# A nanobody against YtxJ, change by change

The target was the bacillithiol system redox-active protein YtxJ from a Planctomycetota bacterium, possibly a single domain of it.

Target sequence: MPRSRAAAKLRGMTTRRITTKHEYEASFQAPLFLLFKHSPTCPISARAFREYEIFAAAHADVPTAWVHVIDERPLARDASARTGVEHQSPQALLLAHGKAVWNASHDAISRTSLAAACGAQRS

Starting nanobody sequence: QVQLVESGGGLVQAGGSLRLSCAASGSIDNFFQVGWYRQAPGKQRELVAAIYGFGQTAYADSVKGRFTLSRDNAKNTVYLQMNSLKPEDTAVYYCNVILGGSYWGQGTQVTVSS

Computed backbone of the complex, before any changes:
């Protein structure tokens, strides 16, 4: 899909925001999916999100999307209820067939920790 | 509002190949996810292959290396190339597009005989 991806990169976008229940549910059906919870107005979340974007741009084989913890609050809270992982923001959840197999919050989110978590699931 | 028409299913011998096609009635350029699910008798529908909006891919472990998902943007068509088919690949295959909503084709039967 080079035209759509190239256009997104030209605009600085490397990740997709989840805004509908259908997009959210699709995330839980994949063999591996990285779900990111983001609060764009929070500096701690913004720093973690930059690390997440760098990771996503470098790893085309890891499906990923993010949810806005304020504007899509019901989805962000459902992710906690469904996985049993206490809600945090920012938070990364690594889902394997819909189950959270790894998570990190705040300063623990980095391109390195995300890469290590995803690599551990593939080996 | 997006209609999906699948084709390319059929009966094939184990080890053979099939190419499934899914034509969309309109543009799906801004999709969240597009791909294929399958459902065998008595089993739940499972994701087979998907492409996400920024080019990330997902394949079921059982089909990795054998199946390839691709798109032709000009034709609004999604393909599933299925090589080295096994009897356990026998199922109804459904095209699915997530574009805000979720849109499904009616399914195409794939039967792999031993």
């Amino acid at each position: 899909m080079p035209r759509s991806r190239a256009a997104a990169k030209l605009r600085g976008m490397t990740t997709r925001r989840i805004t509908t229940k259908h997009e959210y549910e699709a995330s839980f059906q994949a063999p591996l999916f990285l779900l990111f919870k983001h609060s764009p107005t929070c500096p701690i979340s913004a720093r973690a999100f930059r690390e997440y974007e760098i990771f996503a741009a470098a790893h085309a084989d890891v499906p990923t999307a993010w949810v806005h913890v304020i504007d899509e609050r019901p989805l962000a809270r459902d992710a906690s209820a469904r996985t049993g992982v206490e809600h945090q923001s920012p938070q990364a959840l690594l889902l394997a067939h819909g189950k959270a197999v790894w998570n990190a919050s705040h300063d623990a989110i980095s391109r390195t920790s995300l890469a290590a978590a995803c690599g551990a699931q593939r080996s | 509002q997006v209609q999906l028409v699948e084709s390319g299913g059929g009966l094939v011998q184990a080890g053979g190949s099939l190419r499934l096609s899914c034509a969309a009635s309109g543009s799906i350029d801004n999709f969240f996810q597009v791909g294929w699910y399958r459902q065998a008798p008595g089993k739940q529908r499972e994701l087979v292959a998907a492409i996400y909006g920024f080019g990330q891919t997902a394949y079921a472990d059982s089909v990795k290396g054998r199946f390839t998902l691709s798109r032709d943007n000009a034709k609004n068509t999604v393909y599933l190339q299925m090589n080295s088919l096994k009897p356990e690949d026998t199922a109804v295959y459904y095209c699915n597009v997530i574009l805000g909503g979720s849109y499904w084709g009616q399914g195409t039967q794939v039967t792999v005989s031993s």

The site spanned the target's loop around Arg16, a helix carrying His22, Glu23 and Gln29, strand residues Phe33 and Ala65, and the loop from His59 to Pro63. The nanobody met it with its three binding loops, CDR1, CDR2 and CDR3, and with framework residues Tyr37 and Leu47. Numbering runs sequentially along each chain, without an antibody scheme.

All structures and outcomes here were computed, and none was checked by experiment. Each design changed the nanobody and was compared with the best design so far, called the reference.

## 1. Tyr59Lys

Tyr59Lys versus the starting nanobody gave much weaker predicted binding. Both side chains at this CDR2 position only grazed target Pro31, but framework Tyr37 stopped packing against target Gln29. The local contacts did not explain so large a drop.

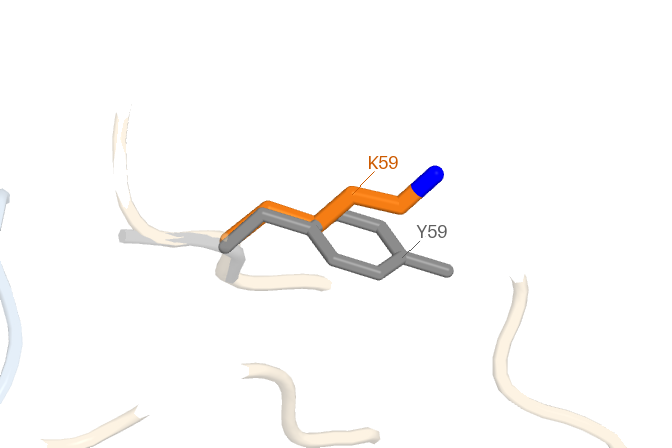
Tyr59Lys, with the old side chain in gray and the new in orange; target residues, blue in these close-ups, were too distant to draw. In every panel, a dashed line is a polar contact in that particular model; the text follows the consensus of the predictions, so the two can differ.

## 2. Asn30Ser, Tyr52Phe and Gly101Phe

When Asn30Ser, Tyr52Phe and Gly101Phe were introduced, predicted binding was greatly weakened, and the nanobody could not be placed reliably. In the reference, the Asn30 backbone in CDR1 hydrogen-bonded to target Arg16, Tyr52 in CDR2 packed against target Phe33 and Pro63, and Gly101 in CDR3 skimmed target His22. No single change could be blamed.

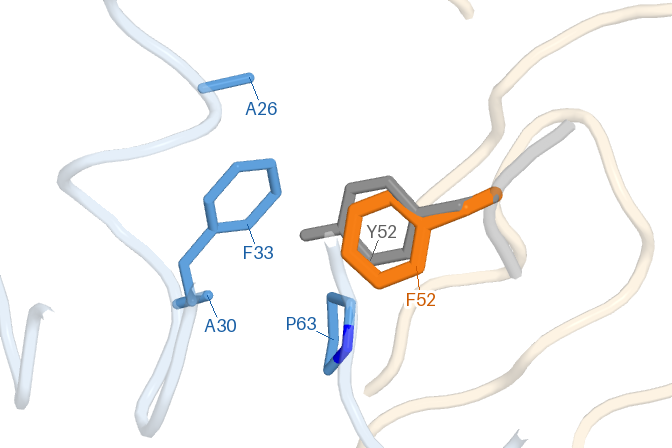
Tyr52Phe laid onto the reference pose, with target Ala26, Ala30, Phe33 and Pro63.

## 3. Gly101Arg

Carrying Gly101Arg, the nanobody formed a stronger predicted interaction than the reference. Like glycine, the arginine only brushed target His22, so no new contact accounted for the gain. Replacing a flexible glycine may have steadied CDR3. This design became the reference.

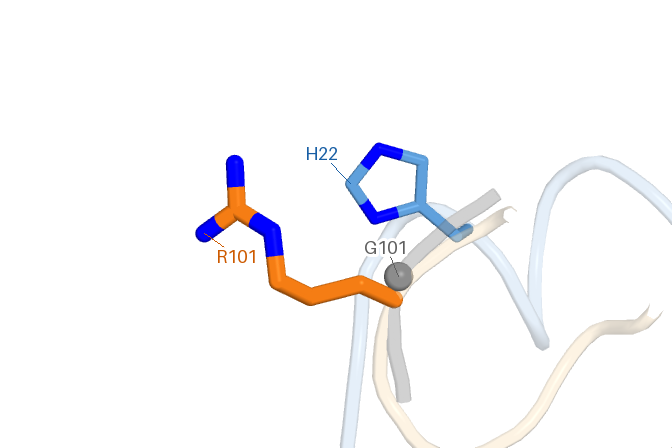
Gly101Arg beside target His22.

## 4. Phe54Gly and Ile98Val

With Phe54Gly and Ile98Val, the complex was predicted to be much less stable, and no dependable pose emerged. Phe54 in CDR2 had lain against target Ala8, Lys9 and Met13 through Arg16, while Ile98 in CDR3 had packed against target His22 and Glu23. Trimming both at once may have removed too much contact in this background.

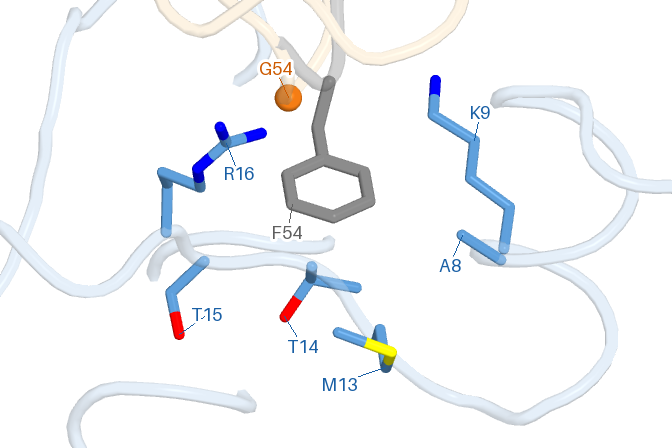
Phe54Gly laid onto the reference pose, with target Ala8, Lys9 and Met13 through Arg16.

## 5. Tyr52Asp and Ser102Tyr

Against the reference, Tyr52Asp with Ser102Tyr gave far weaker predicted binding and an uncertain pose. Aspartate put a small charged group where a ring had covered the nonpolar target residues Phe33 and Pro63. In CDR3, tyrosine added bulk where Ser102 had rested on target His22. Either could have been costly.

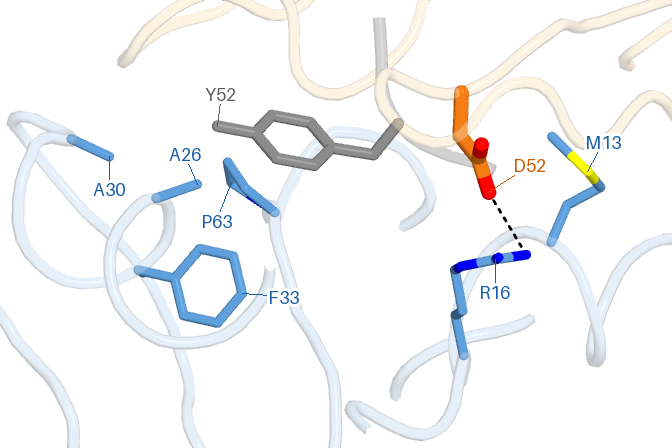
Tyr52Asp with target Met13, Arg16, Ala26, Ala30, Phe33 and Pro63.

## 6. Asn30His, Gly55Pro and Ser102Gly

Introducing Asn30His, Gly55Pro and Ser102Gly sharply weakened predicted binding, leaving no trustworthy placement. Asn30 had bonded through its backbone to target Arg16, Gly55 had lightly touched target Ala60, and Ser102 had packed against target His22. Proline restricts the backbone far more than glycine and might have distorted CDR2, but its effect was not isolated.

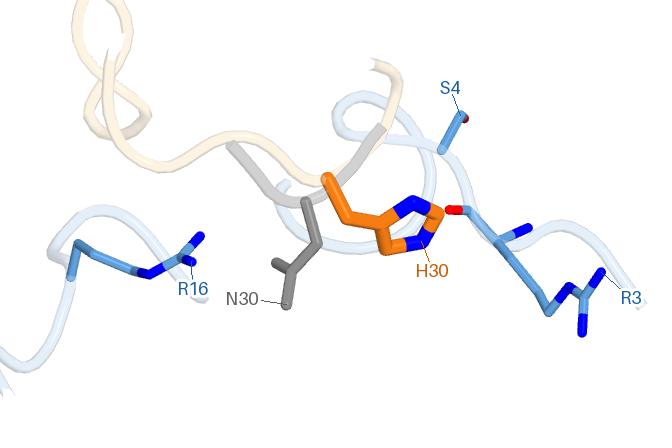
Asn30His laid onto the reference pose, with target Arg3, Ser4 and Arg16.

## 7. Tyr52Asp and Gly100Val

Carrying Tyr52Asp and Gly100Val, the nanobody made a much weaker predicted interaction, with its orientation unresolved. The ring against target Phe33 and Pro63 was again removed, and a branched side chain was added in CDR3, where the Gly100 backbone had hydrogen-bonded to target Thr20. Two setbacks sharing Tyr52Asp suggested, without proving, that charge suited this nonpolar patch poorly.

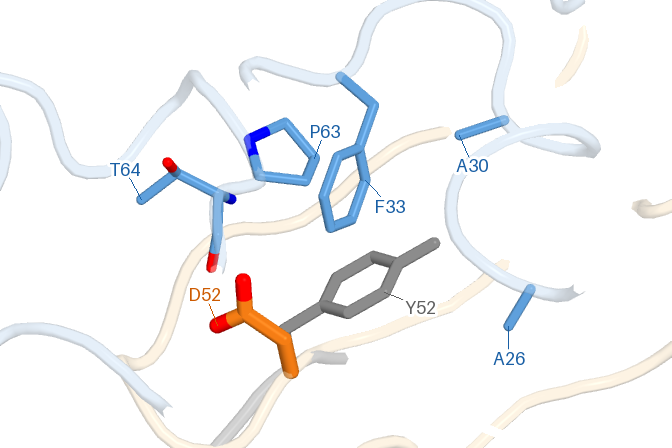
Tyr52Asp laid onto the reference pose, with target Ala26, Ala30, Phe33, Pro63 and Thr64.

## 8. Phe54Gly, Tyr59Arg and Gly100Ser

Once the nanobody acquired Phe54Gly, Tyr59Arg and Gly100Ser, the predicted complex was more stable. Gly54 kept only light contact with target Met13, Thr14 and Arg16. Arg59 still just reached target Pro31, Ser100 preserved the backbone bond to target Thr20, and Arg101 now packed against target His22.

Target Arg5 lost its packing with binder Phe31 but also no longer sat near binder Arg71, which may have relieved repulsion between like charges. Since Phe54Gly had also appeared in design 4, its companions evidently mattered. All three changes entered the reference.

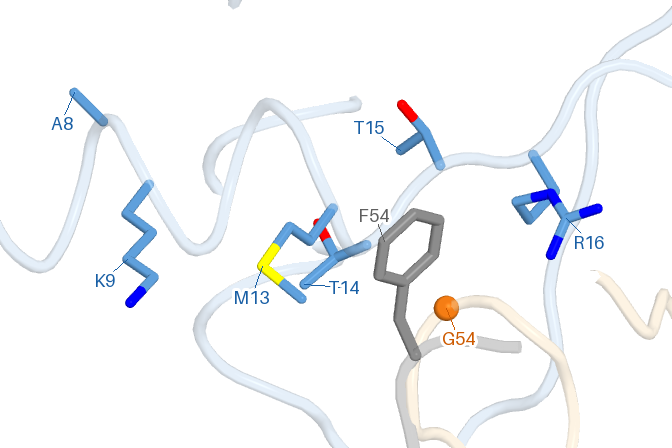
Phe54Gly with target Ala8, Lys9 and Met13 through Arg16.

## 9. Phe32Glu, Gly54Met and Ser100Pro

Phe32Glu, Gly54Met and Ser100Pro versus the reference gave much weaker predicted binding and no credible pose. Phe32 in CDR1 had packed against target Arg16, Ile18, Glu23 and Ala65, so glutamate risked losing nonpolar contact and repelling that Glu23. Methionine restored bulk near target Thr14, and proline constrained the backbone that had bonded to target Thr20. Their effects could not be separated.

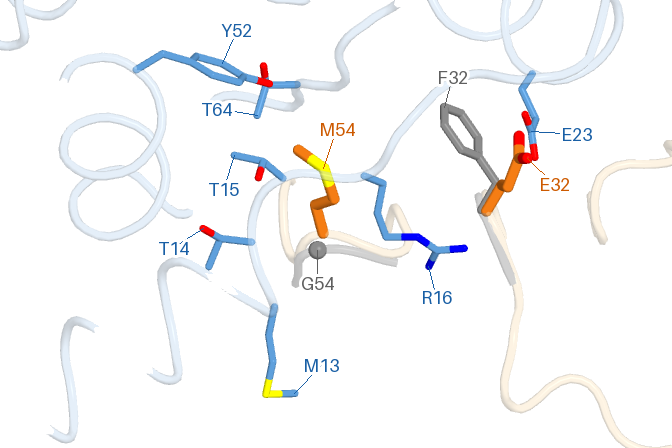
Phe32Glu and Gly54Met laid onto the reference pose, with target residues including Met13 through Arg16, Glu23 and Thr64.

## 10. Phe32Met and Ala58Leu

When Phe32Met and Ala58Leu were introduced, predicted binding fell steeply and the pose became unreliable. Methionine is nonpolar but lacks the flat ring that had fitted among target Arg16, Ile18, Glu23 and Ala65. Leucine enlarged a CDR2 residue that had only grazed target Pro63. Poorer fit at either position was plausible.

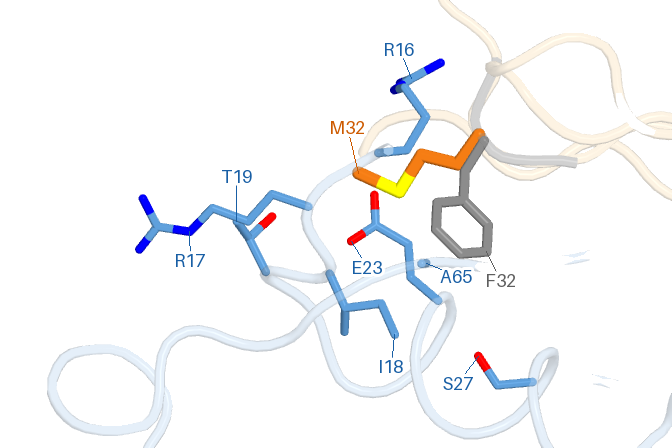
Phe32Met laid onto the reference pose, with target residues including Arg16, Ile18, Glu23 and Ala65.

## 11. Leu99Tyr and Arg101Met

Bearing Leu99Tyr and Arg101Met, the nanobody had a far weaker predicted interaction and no well-defined position. In CDR3, Leu99 had made little contact with target Glu23, whereas Arg101 had packed against target His22. Removing the arginine that helped in design 3 may have hurt, though the larger tyrosine could also have been responsible.

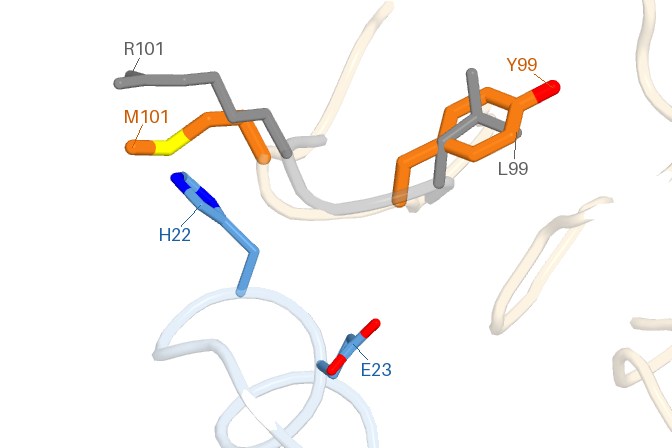
Arg101Met and Leu99Tyr laid onto the reference pose, with target His22 and Glu23.

## 12. Gly54Phe

With Gly54Phe, the complex was expected to be less stable. The restored ring packed against target Ala8, Thr14, Thr15 and Arg16, far more than glycine had, yet binder Arg101 lost its packing on target His22. This single change showed that glycine was preferred in this background, perhaps because the ring altered how the whole nanobody sat.

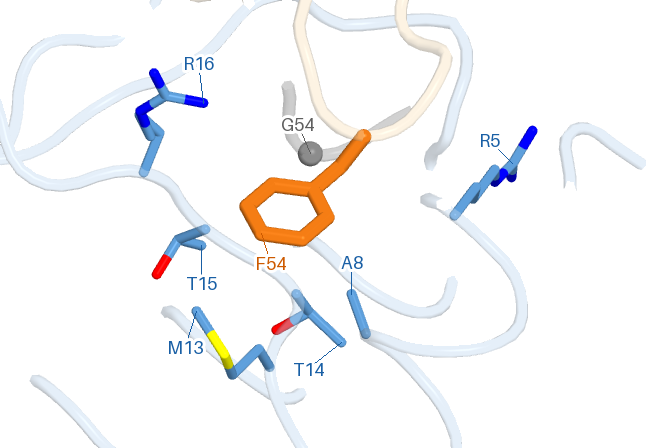
Gly54Phe with target Arg5, Ala8 and Met13 through Arg16.

## 13. Gln56Asn

Compared with the reference, Gln56Asn gave much weaker predicted binding. Gln56 in CDR2 had hydrogen-bonded to the backbone of target Thr14 while packing against target Ala60, Val62 and Pro63. Asparagine, one carbon shorter, bonded instead to the backbone of target His59 and Val62. It also lost target Pro63, which binder Ala58 picked up. Glutamine's reach apparently mattered because it bridged two stretches of the target.

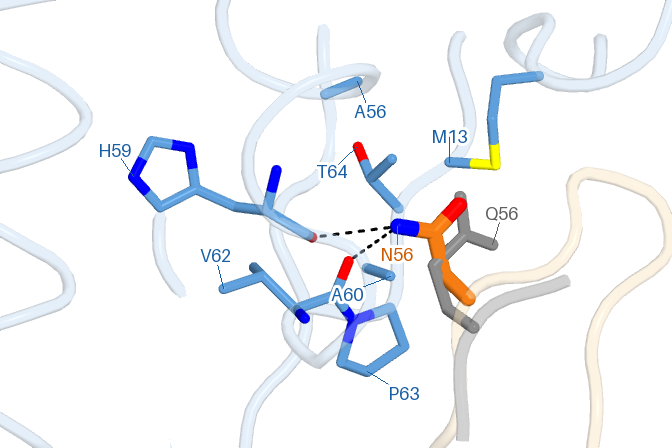
Gln56Asn with target residues including Met13, His59, Ala60, Val62 and Pro63.

## 14. Thr57Phe and Ile98Val

Introducing Thr57Phe and Ile98Val improved predicted binding. Phe57 in CDR2 kept threonine's backbone-to-backbone hydrogen bond with target Ala60 and added packing against target Ala60 and Asp61. Val98 retained contact with target Glu23 but gave up His22.

Nearby, binder Gly54 gained a backbone-to-backbone bond with target Thr14, and binder Gln56 packed against target Met13. A closer fit of CDR2 was a plausible explanation, although neither change was tested alone. Both entered the reference.

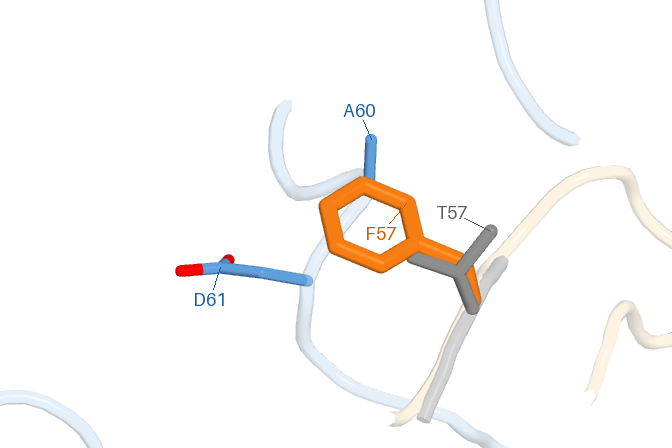
Thr57Phe with target Ala60 and Asp61.

## 15. Ser100Asp

Carrying Ser100Asp, the nanobody formed a predicted interaction that roughly matched the reference. The backbone hydrogen bond to target Thr20 gave way to glancing contact with target Thr20 and His22, so that bond appeared dispensable here. Serine was retained.

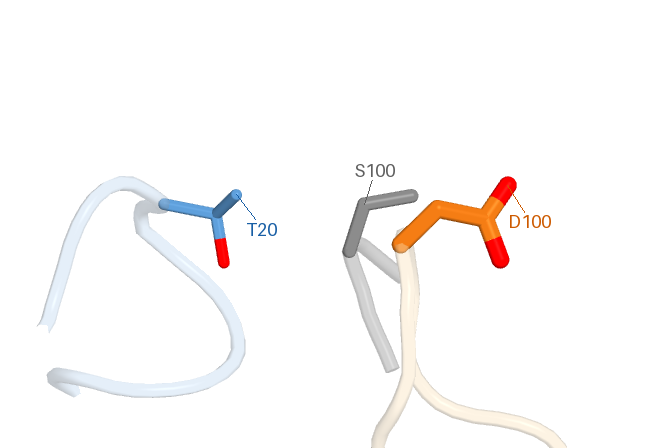
Ser100Asp beside target Thr20.

## 16. Asn30Pro and Gly54Arg

With Asn30Pro and Gly54Arg, the modelled complex was far less stable and its arrangement uncertain. Both positions had made backbone hydrogen bonds, Asn30 to target Arg16 and Gly54 to target Thr14. Proline could have bent CDR1, while arginine brought bulk and positive charge near target Arg16.

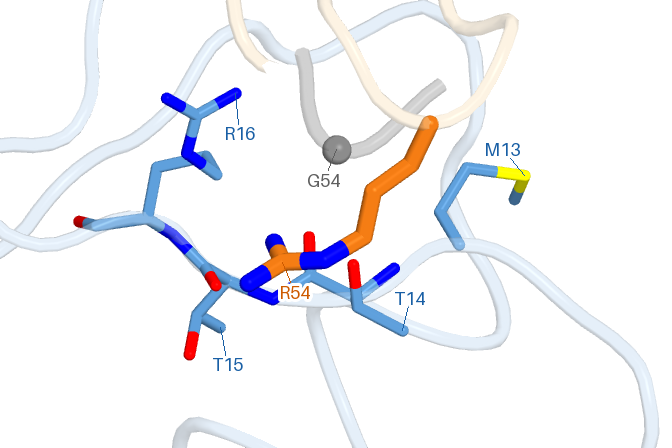
Gly54Arg laid onto the reference pose, with target Met13 through Arg16.

## 17. Phe31Arg, Phe57Leu and Ser100Asn

Phe31Arg, Phe57Leu and Ser100Asn versus the reference gave much weaker predicted binding, with no convincing pose. The Phe31 backbone in CDR1 had bonded to target Arg16, where another arginine might be repelled. Leucine replaced the ring lying on target Ala60 and Asp61. Asparagine near target Thr20 seemed the least likely cause, since similarly sized aspartate had been tolerated.

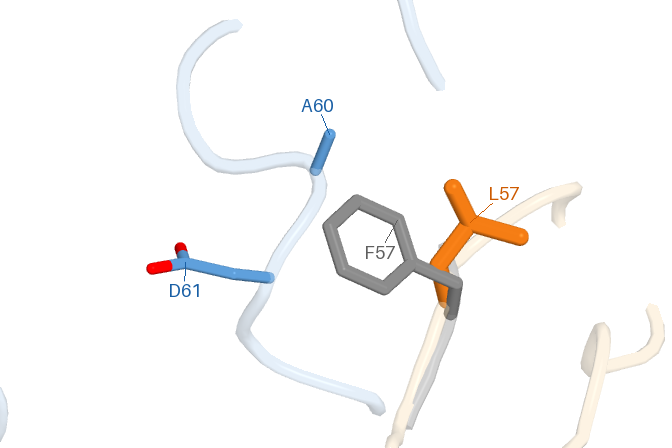
Phe57Leu laid onto the reference pose, with target Ala60 and Asp61.

## 18. Gln33Ala

When Gln33Ala was introduced, predicted binding was essentially unchanged. Gln33 in CDR1 had only brushed target Ala26, and alanine made no lasting contact. Binder Tyr37 lost its hydrogen bond to target Gln29, perhaps offset by new packing of binder Phe32 on target Ala26 and binder Leu47 on target Gln29. Glutamine was retained.

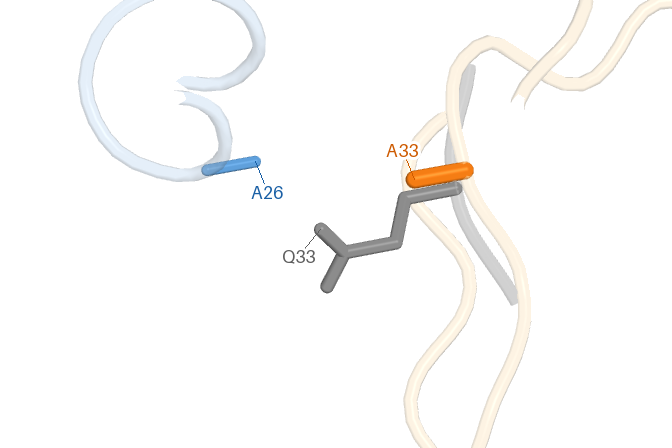
Gln33Ala beside target Ala26.

## 19. Gln33Phe and Phe57Pro

Carrying Gln33Phe and Phe57Pro, the nanobody formed a much weaker predicted interaction, in a shifted pose. Phe33 of the binder packed against target Ala26 and Gln29, and binder Phe32, Leu47 and Tyr52 also gained contacts with that helix. However, Pro57, which has no backbone amide hydrogen, lost the bond to target Ala60 and all steady contact.

Binder Gly54 also lost its bond to target Thr14, while binder Tyr37 and Leu47 stopped packing on target Gln29 and Ala30, respectively. The new contacts apparently could not compensate.

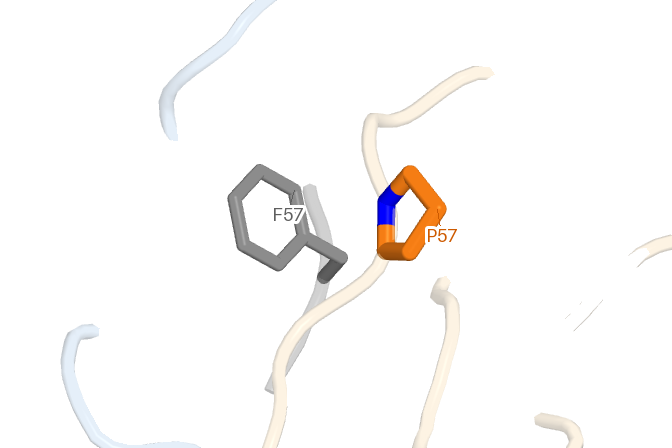
Phe57Pro, with the old binder laid onto the new pose and no target residue near enough to draw.

## The final nanobody and what the target favors

Design 14 was the best overall, carrying Phe54Gly, Thr57Phe, Ile98Val, Tyr59Arg, Gly100Ser and Gly101Arg. Its interface was modelled with confidence, and its predicted binding was far stronger than that of the starting nanobody.

Final sequence: QVQLVESGGGLVQAGGSLRLSCAASGSIDNFFQVGWYRQAPGKQRELVAAIYGGGQFARADSVKGRFTLSRDNAKNTVYLQMNSLKPEDTAVYYCNVVLSRSYWGQGTQVTVSS

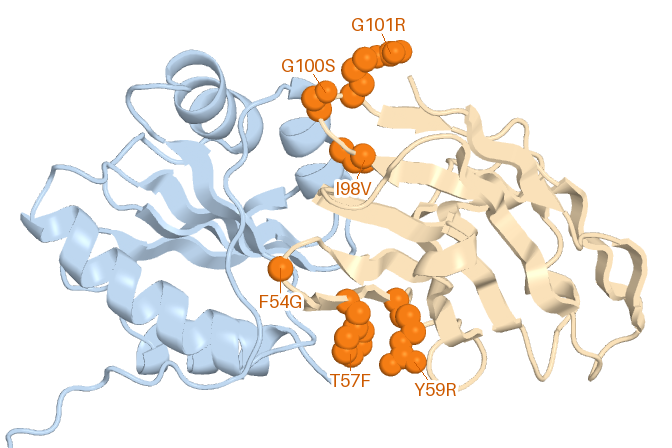
The final complex, with the target in pale blue, the binder in pale orange and side chains that differ from the start as orange spheres.

The clearest predicted preferences, from single changes, were for glutamine at binder position 56, long enough to link target Thr14 with the Ala60 loop, glycine over phenylalanine at 54, and arginine over glycine at 101, beside target His22. Context mattered: Phe54Gly and Ile98Val fared badly in design 4, yet both ended up in the best design.

On the less direct evidence of combined changes, the predictions favored aromatic rings at binder position 32, against target Arg16, Ile18, Glu23 and Ala65; at 52, against target Phe33 and Pro63; and at 57, against target Ala60 and Asp61. They also favored keeping the backbone bonds from binder positions 30 and 31 to target Arg16, and a small Ser102 against target His22. Binder position 33 tolerated alanine, and 100 tolerated aspartate.

The predictions argued against shortening binder Gln56, placing lysine at 59 (although arginine was accommodated), and restoring bulk at 54. More tentatively, they disfavored acidic side chains at 32 and 52, and proline in the contacting loops, especially where the backbone hydrogen-bonded to the target.